# Side-chain replacements in a nanobody against an AIG2-like domain

A phenylalanine in a loop of the target lies against all three complementarity-determining regions (CDRs) of the starting nanobody. The target is a gamma-glutamylcyclotransferase AIG2-like domain-containing protein from a Planctomycetota bacterium. All structures and effects described here are computed, and none has been checked by experiment.

Target sequence: MFIIGSKITRSMRSEEKSSRETPANSPERVFVYGTLRAGGRYRPQVEHLVQSGRSGTIRACMYHFAPAGSRGEYPFIVPGDSLVHGEVLAFTDWPQALAILDRIEGHPVFYTRQVVRVRYAAGGEAEAQCYFIRPEAEQRGLEIESGDWLLESEIEETE

Starting nanobody: QVQLVESGGGLVQAGGSLRLSCAASGYTVGDYTMGWFRQAPGKEREGVAAMMRGGGIALYADSVKGRFTISRDKGKNTVYLQMDSLKPEDTATYYCAAAKYGLSYLDFAHWGQGTQVTVSS

A model of the two together, with the target as the first chain:
Amino acid sequence: MFIIGSKITRSMRSEEKSSRETPANSPERVFVYGTLRAGGRYRPQVEHLVQSGRSGTIRACMYHFAPAGSRGEYPFIVPGDSLVHGEVLAFTDWPQALAILDRIEGHPVFYTRQVVRVRYAAGGEAEAQCYFIRPEAEQRGLEIESGDWLLESEIEETE
Amino acid sequence: QVQLVESGGGLVQAGGSLRLSCAASGYTVGDYTMGWFRQAPGKEREGVAAMMRGGGIALYADSVKGRFTISRDKGKNTVYLQMDSLKPEDTATYYCAAAKYGLSYLDFAHWGQGTQVTVSS
């Protein structure tokens, strides 16, 4: 099952980009932390456009999307001080990639796009787009204290 | 077996109102996340509003927030979209859709035929 929990941004690329003044903080990269990570369920939907992926972290808290105390089939993140593991993706065709990502993430109805600061595992930092569940849509199941969805999603196989 | 039928579209002047209905059969609307989508000519279909499973939470695209209201009537197994303060930009075919699980637009597996809304200036 490929559940929405990993996210990115920028399908403001329409034919009518005539007033597109990309803000300085509008990066053409995405931080993905769930089903869009390498090996993740929805990654194949966009894989043909991925130019590179670099491991990194952001400050946020991760939960199962599920009833309280329960495990779900995908994660979401909210602002917070824990560590969330993921990767920053760059793309060969950003507008096309963003359109695909927005469909996967149900943007803008279910998720919003925000810019986050990512610390790369190999060192350095970058800004990237990142999808956050809208507060009204949250269903906070069990907290994922590791902040690492790939580790958490494998727990079901051992249980 | 699962069927969604939209109604209530039509021609309306800017500033006016319409109420769309989505009658469901073959399942109970409360067991699904119900969504309204729209597609204007030459544009991609976009999400407009959704009511989460269980019926307590309504979500909206920013472009319609404050003007559109999604609601349901469990007794009639029907979901509504009240559209107020309509603008020419709201002109589109409106679709009702249902998803059992997930928050991806890709999870919407059941779709109605659509109803046309035209907003004249």
């Amino acid at each position: 099952m490929f559940i929405i929990g990993s996210k990115i941004t920028r399908s403001m690329r329409s034919e009518e980009k005539s007033s597109r003044e990309t803000p300085a903080n509008s990066p053409e990269r995405v931080f993905v932390y769930g089903t869009l990570r390498a090996g993740g369920r929805y990654r194949p939907q966009v894989e043909h456009l991925v130019q590179s992926g670099r491991s990194g972290t952001i400050r946020a808290c991760m939960y199962h999307f599920a009833p309280a105390g329960s495990r779900g089939e995908y994660p979401f993140i909210v602002p917070g001080d824990s560590l969330v593991h993921g990767e920053v993706l760059a793309f060969t065709d950003w507008p096309q990639a963003l359109a695909i990502l927005d469909r996967i993430e149900g943007h803008p109805v279910f998720y919003t796009r925000q810019v986050v600061r990512v610390r790369y595992a190999a060192g350095g930092e970058a800004e990237a787009q990142c999808y956050f569940i809208r507060p009204e849509a949250e269903q906070r199941g069990l907290e994922i204290e590791s902040g690492d969805w790939l580790l958490e999603s494998e727990i079901e196989e051992t249980e | 077996q699962v069927q969604l039928v939209e109604s209530g579209g039509g021609l309306v002047q800017a500033g006016g109102s319409l109420r769309l209905s989505c009658a469901a059969s073959g399942y109970t609307v409360g067991d699904y996340t119900m969504g309204w989508f729209r597609q204007a000519p030459g544009k991609e279909r976009e999400g407009v509003a959704a009511m989460m499973r269980g019926g307590g939470i309504a979500l909206y695209a920013d472009s319609v927030k404050g003007r559109f209201t999604i609601s349901r009537d469990k007794g009639k197994n029907t979901v509504y979209l009240q559209m107020d303060s309509l603008k020419p930009e709201d002109t589109a075919t409106y679709y009702c859709a249902a998803a059992k699980y997930g928050l991806s637009y890709l999870d919407f597996a059941h779709w109605g035929q659509g109803t046309q809304v035209t907003v004249s200036s």

Residues are numbered sequentially along each chain, without an antibody numbering scheme. The phenylalanine is the target's Phe110, and next to it the binder's Tyr105 hydrogen-bonds to the backbone of target Arg103, Gly106, His107 and Val109. Each design is made from, and compared with, the best one so far, called the template.

## 1. Met52 to Leu

The binder's Met52, in CDR2, rests against target Phe110. Its replacement by Leu is expected to reduce affinity sharply, and the template stays. No reliable pose emerges, but branched leucine may fit poorly where flexible methionine can adapt.

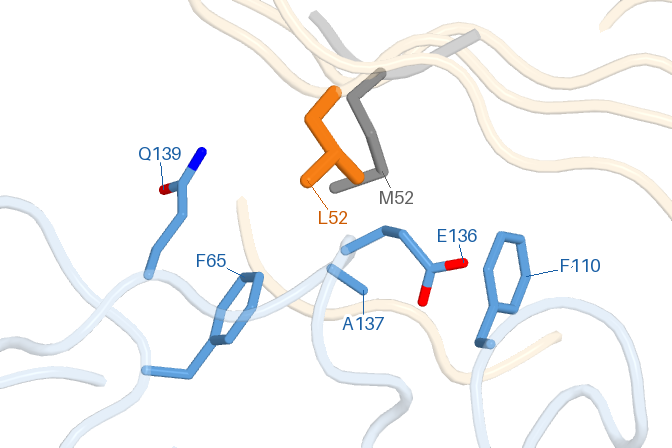
Met52 to Leu near target Phe110 and Ala137, with the old side chain gray, the new one orange and target residues blue. In every panel, a dashed line is a polar contact in that particular model; the description keeps to bonds found in a majority of the models.

## 2. Ala99 to Leu and Leu103 to Tyr

In CDR3, Ala99 has no persistent target contact, while Leu103 touches target Phe65, Phe110, Tyr111 and Ile133. The predicted effect of the pair is positive, and this design becomes the template.

Leu99 makes no lasting contact either. Tyr103 trades Ile133 for target Tyr74 and Glu105 and hydrogen-bonds to Tyr111. The binder's Tyr101 gains contacts with target Tyr74 and the Phe65 backbone, while Met52 moves from Phe110 to Ala137. A ring bearing a hydroxyl plausibly suits this aromatic, partly polar patch, although this design cannot separate the two replacements.

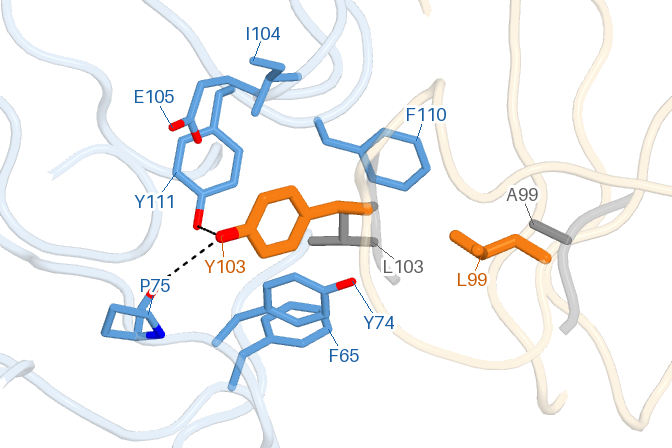
Leu103 to Tyr and Ala99 to Leu, with target Phe65, Tyr74, Glu105, Phe110 and Tyr111.

## 3. Met52 to Leu in the new template

Met52 now lies against target Ala137. Here the replacement is again expected to reduce affinity greatly, and it is discarded. Leu52 touches Phe110, but the binder's Tyr101 loses both recent contacts and Tyr103 leaves Phe65. Leucine's shape may disturb the neighbouring CDR3.

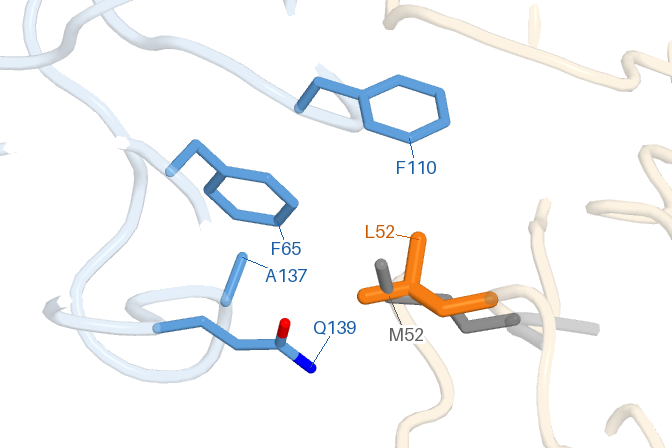
Met52 to Leu, with target Phe65, Phe110 and Ala137.

## 4. Gly55 to Ser

Gly55, in CDR2, has no regular contact with the target. Serine is expected to enhance affinity and joins the template.

Ser55 also stays clear of the target. The binder's Tyr103 gains a hydrogen bond to target Thr35 and leaves Phe65, while the bonds from binder Tyr101 to Phe65 and binder Asp107 to Tyr74 disappear. These contacts do not readily explain the gain, which may come from a less flexible CDR2.

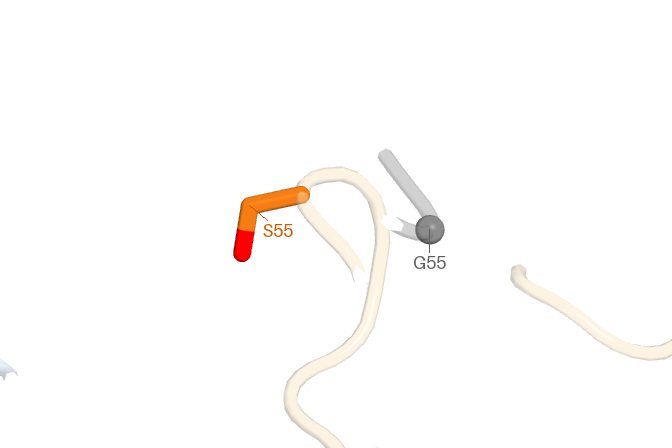
Gly55 to Ser, with no target residue near enough to draw.

## 5. Gly54 to Asn

The adjacent Gly54 likewise lacks a stable target contact. With Asn, the predicted effect is negative, so glycine is retained. Asn54 adds no contact, Tyr103 loses its bond to target Thr35, and Asp107 no longer packs against target Tyr42. The loop may need glycine's backbone freedom here.

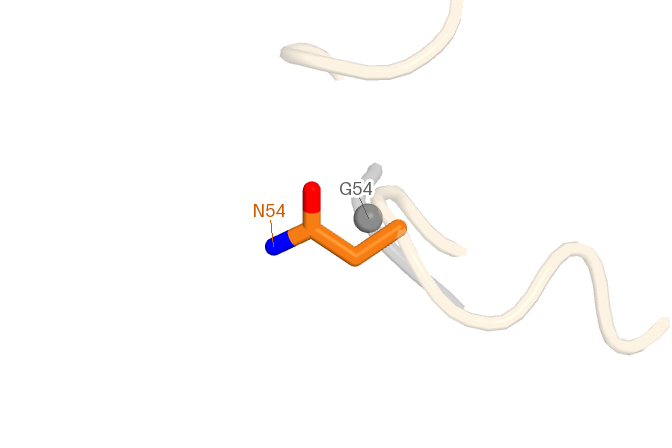
Gly54 to Asn, with no target residue close enough to show.

## 6. Ala50 to Val and Tyr103 to Gly

Ala50, in CDR2, touches target Phe110. Tyr103 bonds to Thr35 and sits among Tyr74, Glu105, Phe110 and Tyr111. The pair is expected to reduce affinity severely and is dropped. The pose is uncertain: removing the ring could leave a cavity, and valine could crowd Phe110.

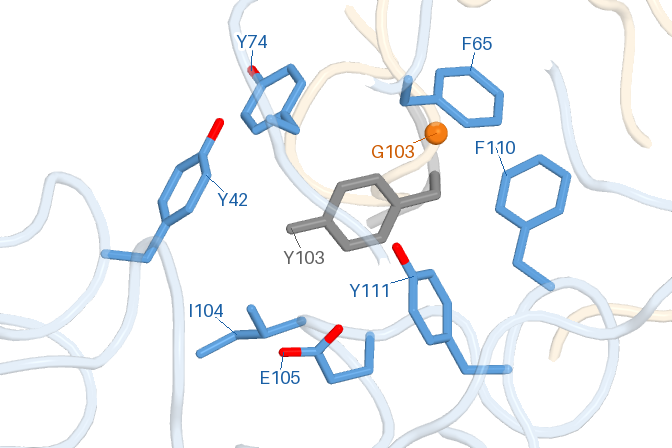
Tyr103 to Gly, with target Tyr74, Glu105, Phe110 and Tyr111.

## 7. Tyr101 to Pro and Tyr103 to Arg

Tyr101 lies against target Glu73 and Tyr74, beside the patch that Tyr103 occupies. The predicted effect is strongly negative, and both tyrosines remain. No dependable pose is found. Proline may distort CDR3, or charged arginine may suit the aromatic patch poorly.

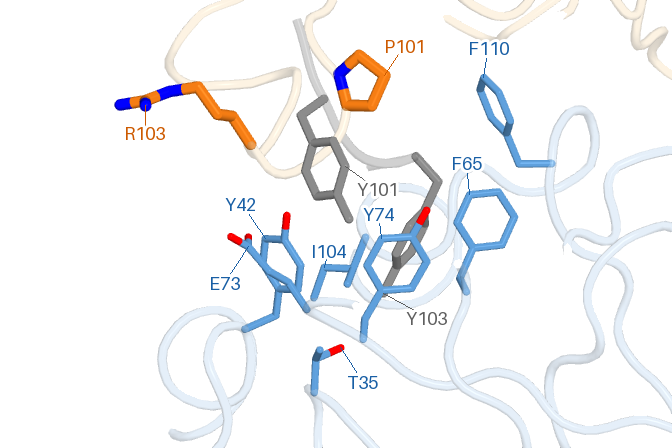
Tyr103 to Arg and Tyr101 to Pro, laid onto the template's pose, with target Thr35, Glu73, Tyr74 and Phe110.

## 8. Ile57 to Thr

Ile57, in CDR2, only grazes target Glu136. Threonine is expected to reduce affinity and is not kept. The pose shifts, and Thr57 hydrogen-bonds to target Glu152, while binder Leu59 loses Val109 and binder Asp107 loses its packing against Tyr42. The new bond apparently fails to repay those losses.

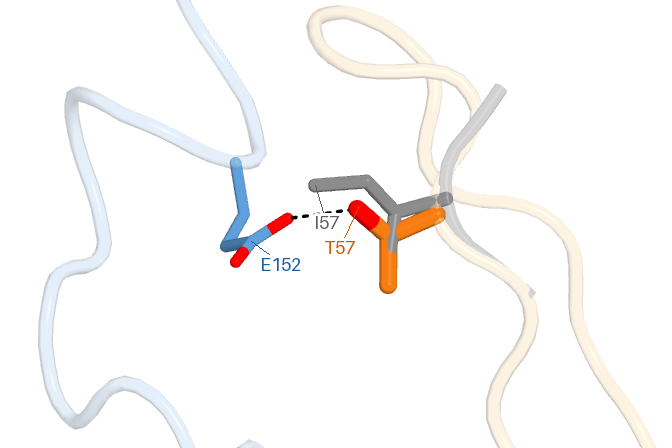
Ile57 to Thr beside target Glu152, with the old binder laid onto the new pose.

## 9. Tyr101 to Trp and Leu106 to Lys

Tyr101 contacts target Glu73 and Tyr74, and Leu106, also in CDR3, contacts Gln45 and Ile104. Together the replacements have a large negative predicted effect, leaving the template unchanged. No pose can be trusted. Tryptophan may be too bulky, or lysine's charge unwelcome beside Ile104.

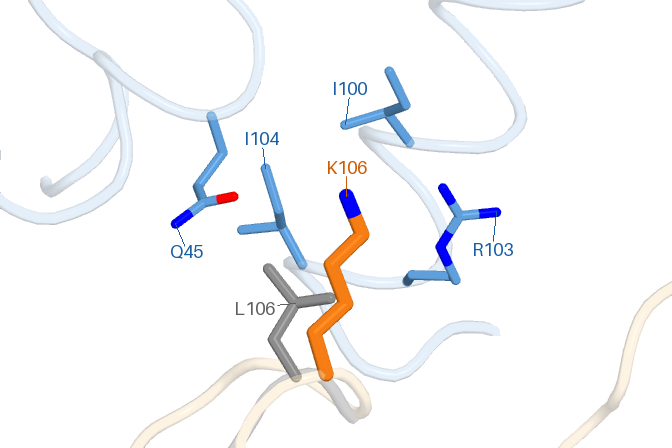
Leu106 to Lys, laid onto the template's pose, with target Gln45, Arg103 and Ile104.

## 10. Ala50 to Tyr and Leu59 to Gly

Both CDR2 residues touch target Phe110, and Leu59 also covers Val109, Glu136 and Ala137. This design is expected to reduce affinity greatly and is set aside. Its placement is unresolved, but tyrosine could overfill alanine's space while glycine removes a broad nonpolar contact.

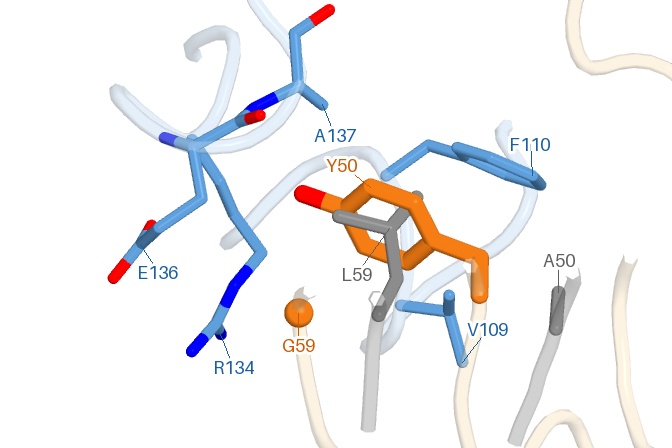
Ala50 to Tyr and Leu59 to Gly, with target Val109, Phe110, Glu136 and Ala137.

## 11. Leu106 to Tyr

Leu106 sits against target Gln45 and Ile104. For tyrosine, the predicted effect is strongly negative, so leucine stays. Tyr106 keeps both contacts and adds target Arg103, but the binder's Tyr105 loses its packing against His107 and Val109 and its bond to the Val109 backbone. The larger ring probably pushes its neighbour out of place.

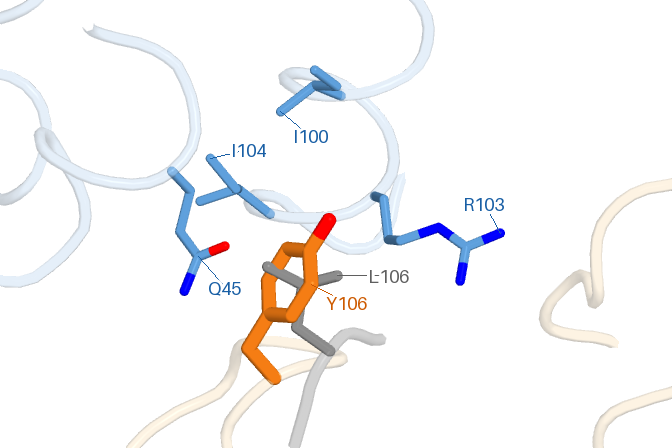
Leu106 to Tyr, with target Gln45, Arg103 and Ile104.

## 12. Thr33 to Ser and Gly102 to Glu

Thr33, in CDR1, meets target Phe110, while Gly102, in CDR3, just brushes Tyr74. The combination is expected to reduce affinity heavily and is not adopted. Without a credible pose, either the lost methyl group or glutamate's added bulk and charge could be responsible.

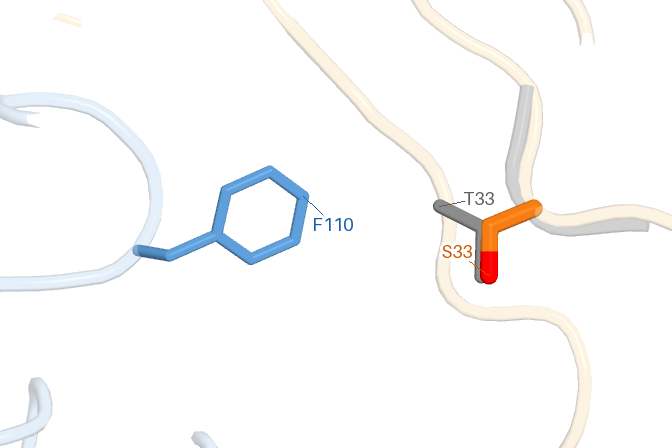
Thr33 to Ser beside target Phe110, laid onto the template's pose.

## 13. Tyr103 to Leu

This reversion removes the ring that packs among target Tyr74, Glu105, Phe110 and Tyr111 and the hydroxyl that bonds to Thr35. The predicted effect is negative, and tyrosine is retained.

The pose shifts, with Leu103 again touching Phe65, Phe110, Tyr111 and Ile133. Hydrogen bonds return from binder Tyr60 to target Arg134 and from binder Asp107 to target Tyr74, evidently without compensating. Because only one residue changes, this design supports a contribution from Tyr103 itself.

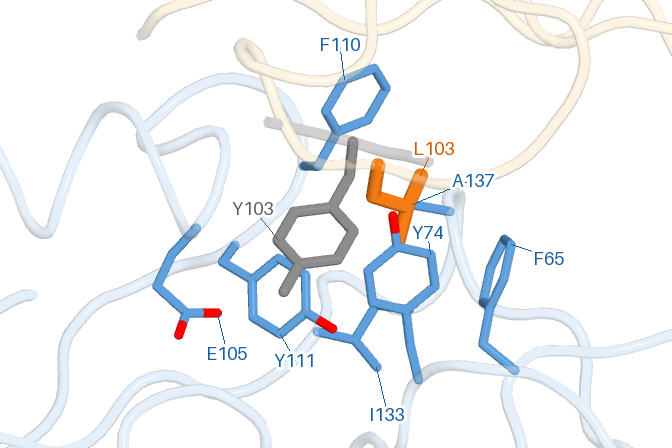
Tyr103 to Leu, with target Phe65, Tyr74, Phe110, Tyr111 and Ile133.

## 14. Tyr101 to Val and Leu106 to Pro

Tyr101 covers target Glu73 and Tyr74, and Leu106 covers Gln45 and Ile104. Replacing both is expected to reduce affinity drastically, and neither change is kept. The nanobody adopts a different pose, in which Val101 touches target Arg41 and Pro106 has no consistent partner. Lost packing or a reshaped CDR3 may be the cause.

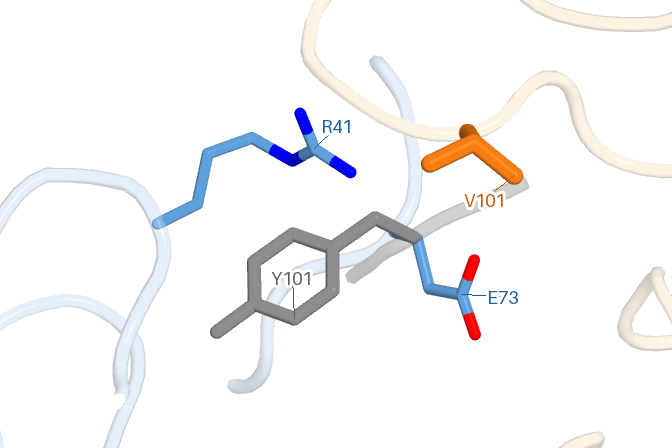
Tyr101 to Val near target Arg41 and Glu73, with the old binder laid onto the new pose.

## 15. Tyr103 to His

Tyr103 spans the target patch from Thr35 to Phe110 and Tyr111. With histidine, the predicted effect is strongly negative, and the template stands. In a shifted pose, His103 touches only Tyr42 and Tyr74, and binder Leu59 loses target Val109. The smaller, more polar ring seems unable to fill the patch.

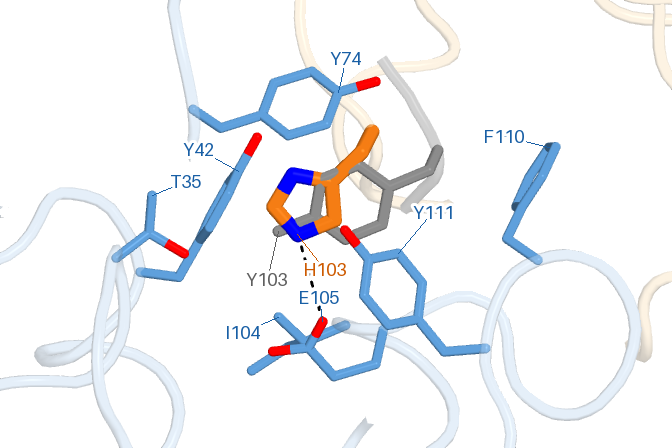
Tyr103 to His, with target Thr35, Tyr42, Tyr74, Phe110 and Tyr111.

## What the target favors

Design 4, carrying Ser55, Leu99 and Tyr103, is the best overall. Its predicted affinity is far above that of the starting nanobody, although the modelled interface is only moderately certain.

Final nanobody: QVQLVESGGGLVQAGGSLRLSCAASGYTVGDYTMGWFRQAPGKEREGVAAMMRGSGIALYADSVKGRFTISRDKGKNTVYLQMDSLKPEDTATYYCAALKYGYSYLDFAHWGQGTQVTVSS

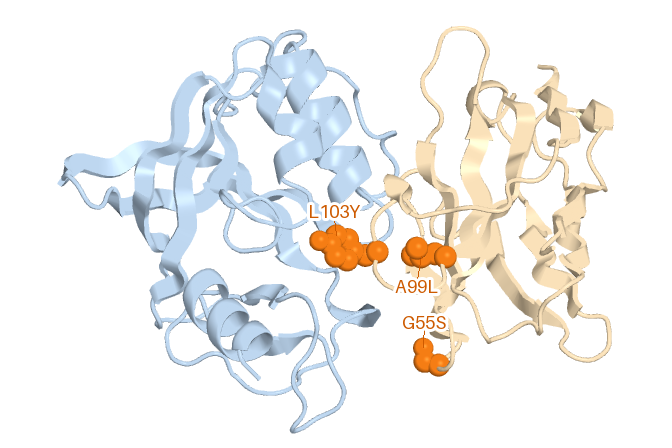
The final complex, with the target pale blue, the binder pale orange and the side chains that differ from the start as orange spheres.

The predictions favor enclosing target Phe110 with the binder's Thr33, Ala50, Leu59, Tyr103, Tyr105 and Phe108. Position 103 does best with tyrosine, which offers both aromatic packing and a hydroxyl for target Thr35. Tyr105 holds the target's loop backbone, and its neighbour at 106 fares best as leucine against Ile104. At the edges, binder Asp107 hydrogen-bonds to target Tyr42, while binder Asp62 and Lys65 form salt bridges with Arg134 and Glu136, although these were never varied.

In CDR2, the models prefer Met52, Gly54, Ser55 and Ile57. They disfavor leucine at 52, asparagine at 54, threonine at 57, leucine or histidine at 103, and tyrosine at 106. Paired changes involving positions 33, 50, 59, 101 and 102 also fare badly, though their individual costs remain unknown.